Nanobody variants against a LuxR family transcriptional regulator

An aspartate sits among arginines on one helix of the target, a LuxR family transcriptional regulator from Chloroflexota. The site around it also includes several leucines and a glycine-rich loop.

Target sequence: MHEGQLSPRERDVARLVAGGMTNAEIARLLGLSASTVKHYVGSAIRKAGVSNRVALAIRLRSEESGFLTHCD

Starting nanobody: QVQLVESGGGLVQAGGSLRLSCAASGFTFSPLLMGWYRQAPGKQRELVAAILLFHGTEYADFVKGRFTISRGNAKNTVYLQMNSLSVEDTAVYYCATQTRISGSFREGIYWGQGTQVTVSS

Predicted structure:
Amino acid sequence: MHEGQLSPRERDVARLVAGGMTNAEIARLLGLSASTVKHYVGSAIRKAGVSNRVALAIRLRSEESGFLTHCD
Amino acid sequence: QVQLVESGGGLVQAGGSLRLSCAASGFTFSPLLMGWYRQAPGKQRELVAAILLFHGTEYADFVKGRFTISRGNAKNTVYLQMNSLSVEDTAVYYCATQTRISGSFREGIYWGQGTQVTVSS
């Protein structure tokens, strides 16, 4: 099992979350049910090793900019 | 500002084909989503097909392999190849993208003006 690795669907859903969209908005945009979106968000939270939706969004926004502007 | 320009709509006989094009501009990040949506009279706007940054393509169930979404060159162009059209496909087709515009911190979904597709028997 590959712990912490997001699937392609999970990555896209998580990035929409990081962009400020609600589960209902994401569901409508992708033609999915709200419960399916909630499942992907929950899975992304677990795999990213973060505690909640806000922490997931912060992690992803950091990674998006980290290569060029965010070096440790 | 983000601009989406649709083209390729028109009148076509049932069983025929059309290719829709959408040219998007005015953003500095790769769009997370570029897609096609449609709205028939008296109905809500619904997903037809979308390209997502990581997942790839998504199709509504009613497409059933008849339509193909594809991305063009670096100008952020998306196409919808529509084959085996039926009268139920008659609608206004809208291009949409999720992205951020250059020089702005606003994020959101941006929509084109729409292009009419009419399928006659």

All structures and outcomes here are computed, so they are plausible predictions that no experiment has checked. Each mutation is made in the binder and judged against the incumbent, the best design so far. Numbering is sequential along each chain and follows no antibody scheme.

1. Q: Is E107T, in CDR3, predicted to make the association less stable? A: No, the modelled association becomes more stable, and this variant is the new incumbent. The starting design has no reliable placement on the target, whereas T107 rests against target G19 and their backbones share a hydrogen bond. Threonine favors extended backbone shapes, which may help that pairing.

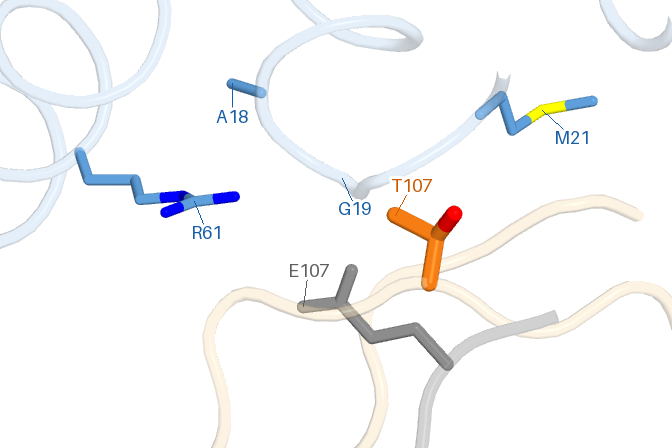
E107T is shown with target A18, G19, M21 and R61, with the old side chain gray, the new one orange and target residues blue. In every panel, a dashed line is a polar contact in that particular model; the text counts only contacts that most of the models share.

2. Q: Up, down, or flat: predicted binding after H55L, in CDR2? A: Far down. H55 lies against target R9 and hydrogen-bonds to it, while its backbone bonds to target D12. Leucine's side chain cannot form hydrogen bonds, which may be why the variant has no dependable pose.

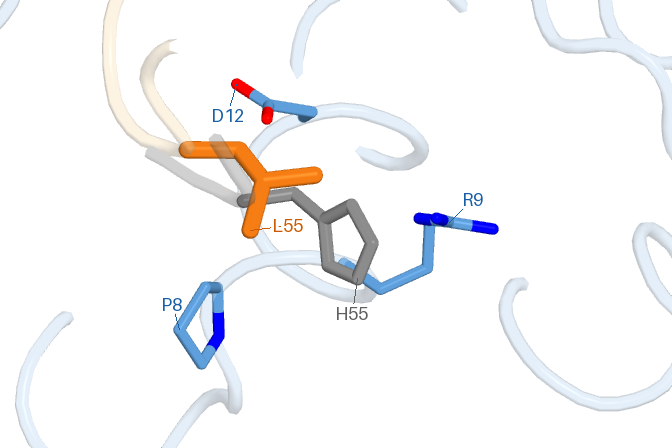
H55L is shown with target P8, R9 and D12.

3. Q: Is the CDR2 variant F54S worth synthesizing for tighter binding? A: No, it is predicted to bind worse. F54 nestles against target P8, R11, D12 and R15, with a backbone hydrogen bond to D12. Serine probably offers too little surface to replace the ring, and the binder's placement becomes uncertain.

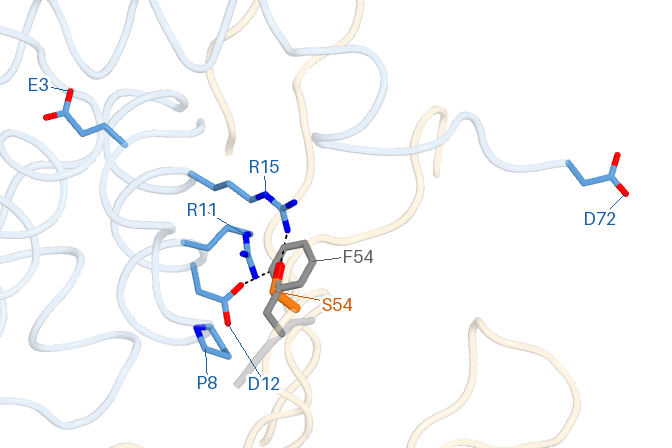
F54S is shown with target P8, R11, D12 and R15.

4. Q: Does L52V, in CDR2, leave the target more firmly bound than the incumbent does? A: Yes, more firmly in the prediction, so V52 is carried forward with T107. L52 touches target L30, and valine keeps that contact while adding target D12. Binder Q98 also gains contact with target L29. The shorter side chain may let the surfaces settle closer.

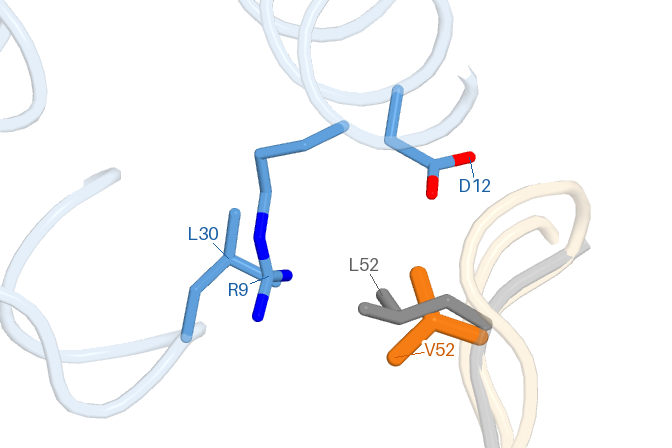
L52V is shown with target R9, D12 and L30.

5. Q: If we swap in R106N, in CDR3, does the binder hold on any differently? A: Yes, its predicted hold weakens. R106 only grazes target G19, and asparagine brushes target G19, G20 and R61. Binder I109 loses its contact with target L29, so the cost may be indirect, through a disturbed CDR3.

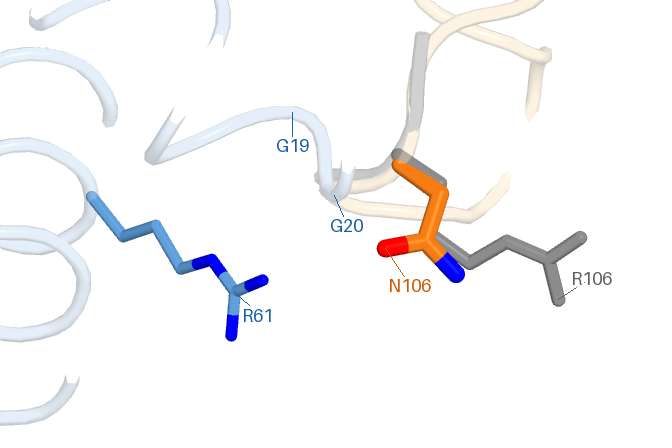
R106N is shown with target G19, G20 and R61.

6. Q: With V52 in place, does H55L make the association less stable? A: Yes, it is predicted to be far less stable. The incumbent's H55 still bonds to target R9 and, through its backbone, to target D12. With leucine, the binder again cannot be placed reliably.

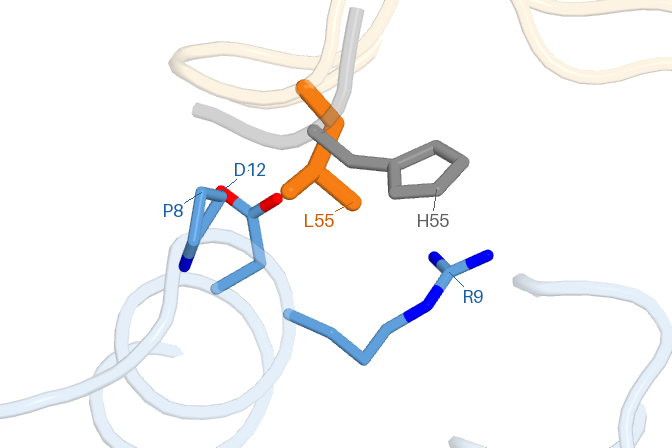
The H55L variant is laid onto the earlier design's pose, beside target P8, R9 and D12.

7. Q: Up, down, or flat: predicted binding after Q98A, in CDR3? A: Far up, and A98 joins V52 and T107 in the incumbent. Q98 presses against target L16 and L29, whereas alanine scarcely reaches L29. Binder T107 also loses a hydrogen bond to the backbone of target G19. These losses do not explain the gain, but glutamine may be too bulky or too polar beside the leucines.

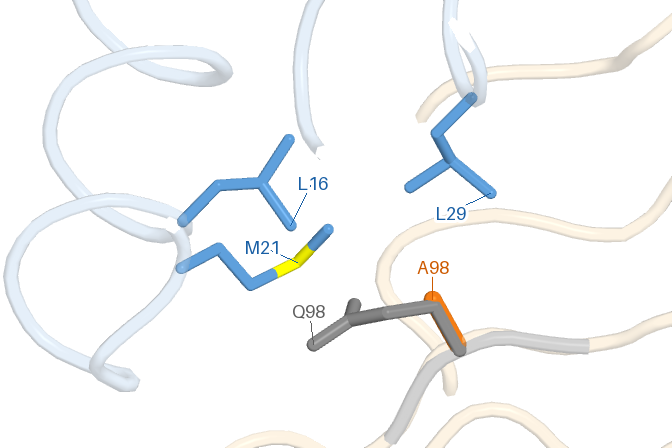
Q98A is shown with target L16, M21 and L29.

8. Q: With A98 in place, is H55L worth synthesizing for tighter binding? A: No, it is expected to bind worse. This time leucine keeps the contact with target R9 and the backbone bond to target D12. The hydrogen bond to R9 disappears, and binder L32 loses contact with target L16. This suggests that filling the space is only part of histidine's contribution.

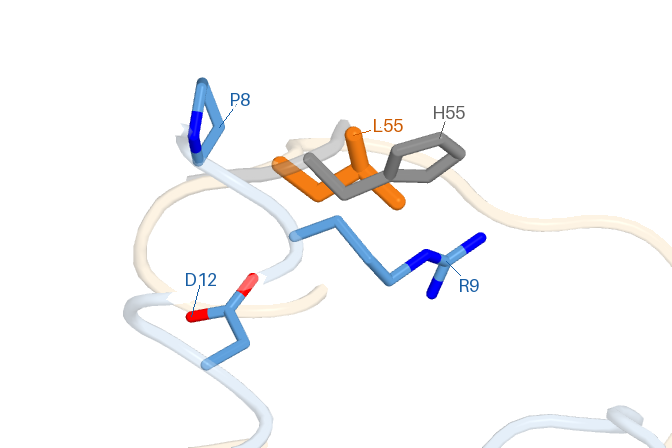
H55L is shown with target P8, R9 and D12.

9. Q: Does F54V leave the target more firmly bound than the incumbent does? A: No, the computed hold is less firm. Valine retains the contacts with target P8, R11 and D12, including the backbone bond, but no longer reaches target R15. An aromatic ring can lie along an arginine side chain, and that extra reach probably matters.

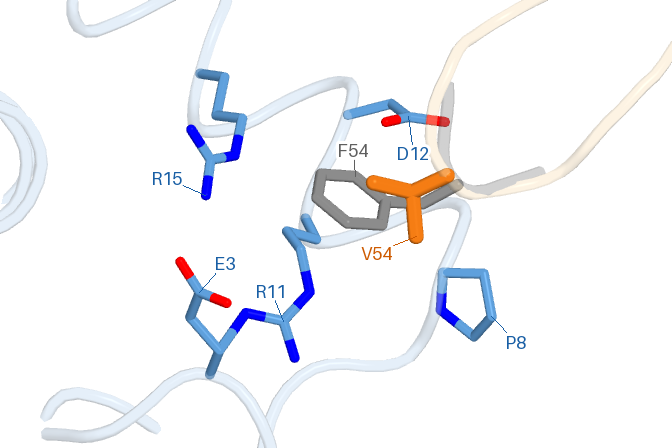
F54V is shown with target P8, R11, D12 and R15.

10. Q: If we swap in S30A, in CDR1, does the binder hold on any differently? A: Not really; predicted binding is about the same, and the incumbent stays. Neither residue makes lasting contact with the target, so the hydroxyl appears dispensable.

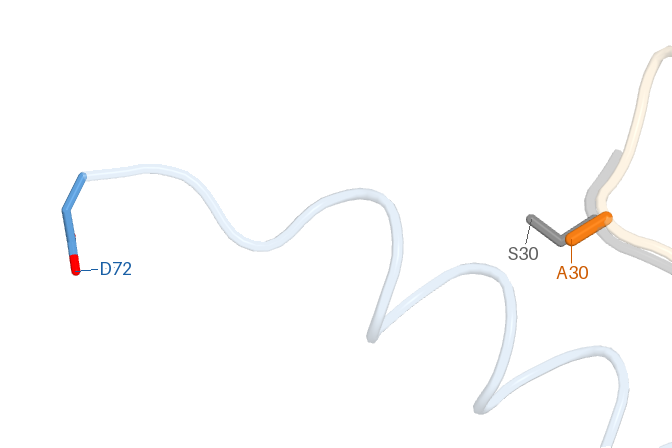
S30A is shown with target D72.

11. Q: Does F29K, in CDR1, make the association less stable? A: No, predicted stability is about the same, and F29 stays. A faint contact with target L68 gives way to a salt bridge with target E64. Exposed charges already interact well with water, which may explain why pairing them brings no clear gain.

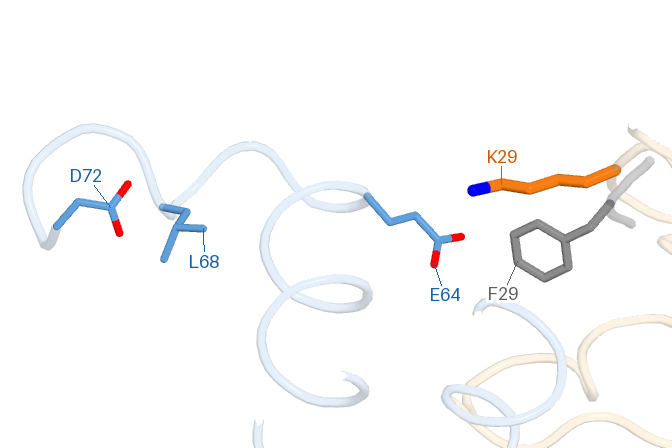
F29K is shown with target E64, L68 and D72.

12. Q: Up, down, or flat: predicted binding after R106K? A: Flat, so R106 stays. Arginine skims target G19 and G20, and lysine skims only G19. Both are long and positive, and neither seems to contribute much directly.

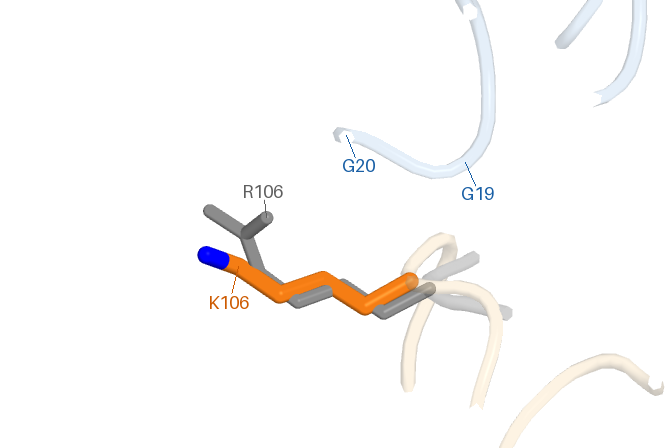
R106K is shown with target G19 and G20.

13. Q: Is the CDR1 variant L32K worth synthesizing for tighter binding? A: No, it is predicted to bind far worse. L32 sits against target R15 and L16, whereas lysine just brushes target G19 in a shifted pose. Binder V52 loses target L30, and binder H55 loses its hydrogen bond to target R9. A positive charge probably fits poorly against a leucine and beside an arginine.

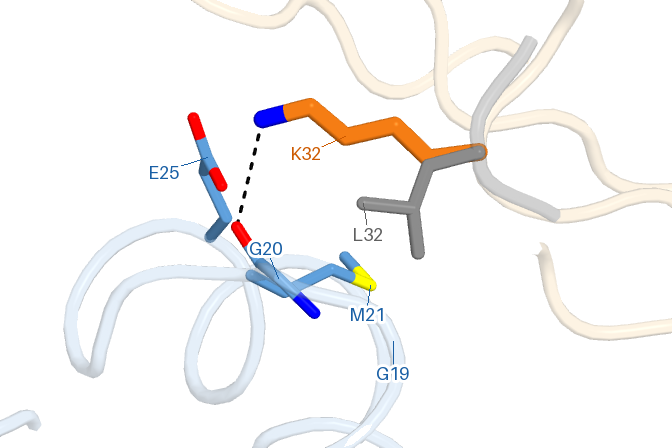
L32K is shown with target G19, G20, M21 and E25, with the old binder laid onto the new pose.

14. Q: With V52 and A98 present, does F54S leave the target more firmly bound? A: No, the predicted hold is far weaker. Serine hydrogen-bonds to target D12 but gives up the ring's packing against target P8, R11, D12 and R15. The polar contact evidently cannot replace that surface.

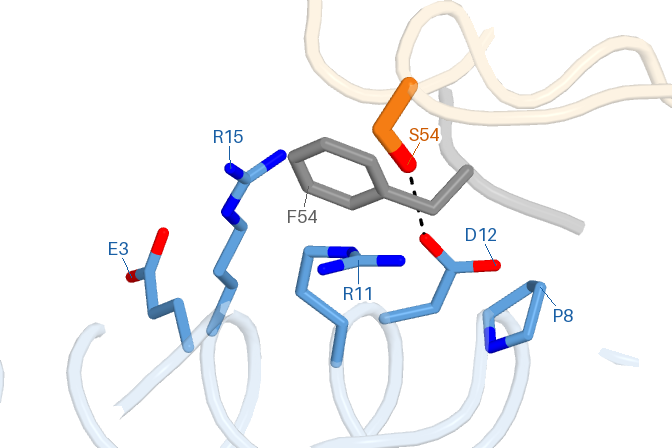
F54S is shown with target P8, R11, D12 and R15.

15. Q: If we swap in R106Q, does the binder hold on any differently? A: Not really; the modelled hold is much as before, and the incumbent stays. Glutamine keeps the light touch on target G19 and drops the one on G20. Charge therefore seems unnecessary here, and asparagine's earlier penalty may reflect its shorter shape or the different incumbent.

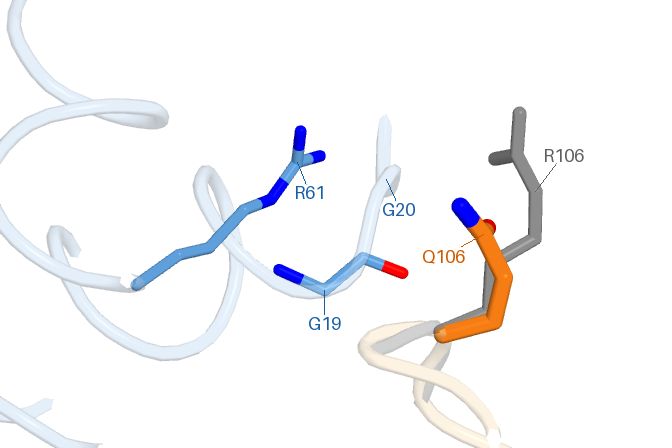
R106Q is shown with target G19, G20 and R61.

16. Q: Does F105T, in CDR3, make the association less stable? A: No, computed stability is about the same, and F105 stays. Both side chains lean on target R61, so this contact does not appear to need a ring.

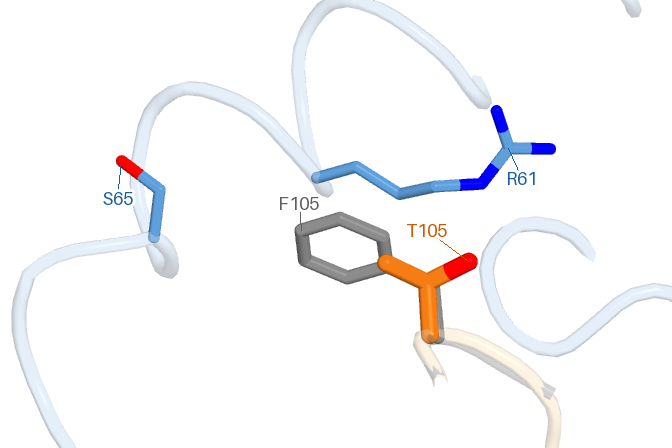
F105T is shown with target R61 and S65.

17. Q: Up, down, or flat: predicted binding after F105E? A: Flat, and the incumbent stays. Like phenylalanine, glutamate rests against target R61, with no salt bridge seen despite their opposite charges. The position seems to accept quite different chemistries.

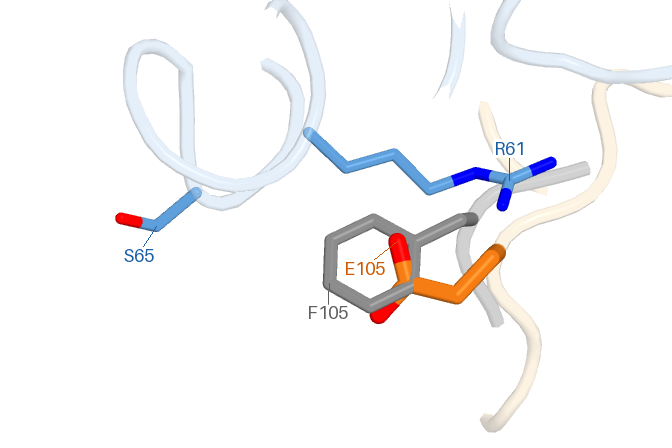
F105E is shown with target R61 and S65.

The best design of the series carries L52V, Q98A and E107T. It ranks far above the start in predicted binding, and its interface is modelled with confidence.

Final sequence: QVQLVESGGGLVQAGGSLRLSCAASGFTFSPLLMGWYRQAPGKQRELVAAIVLFHGTEYADFVKGRFTISRGNAKNTVYLQMNSLSVEDTAVYYCATATRISGSFRTGIYWGQGTQVTVSS

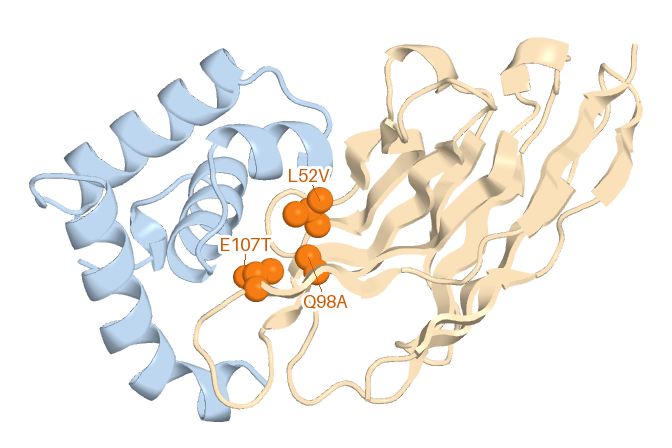
The final complex is shown with the target pale blue, the binder pale orange and the side chains that differ from the start as orange spheres.

Against the target's charged helix, the predictions favor a CDR2 with aromatic F54 for broad packing, H55 for a hydrogen bond to target R9, and compact V52 against target D12 and L30. The backbones of binder F54 and H55 both bond to target D12. Near the target's leucines, they favor nonpolar L32 and small A98 in the binder, while binder T107 pairs its backbone with target G19.

Other binder contacts are modelled but untested by mutation. L33, Y37 and I109 gather around target L29, L47 meets target G31, and E58 forms a salt bridge with target R9.

Binder positions 29, 30 and 105 tolerate the substitutions tried, and 106 accepts lysine or glutamine. The predictions argue against shrinking F54, replacing H55 with leucine, or placing lysine at 32, glutamine at 98 or asparagine at 106.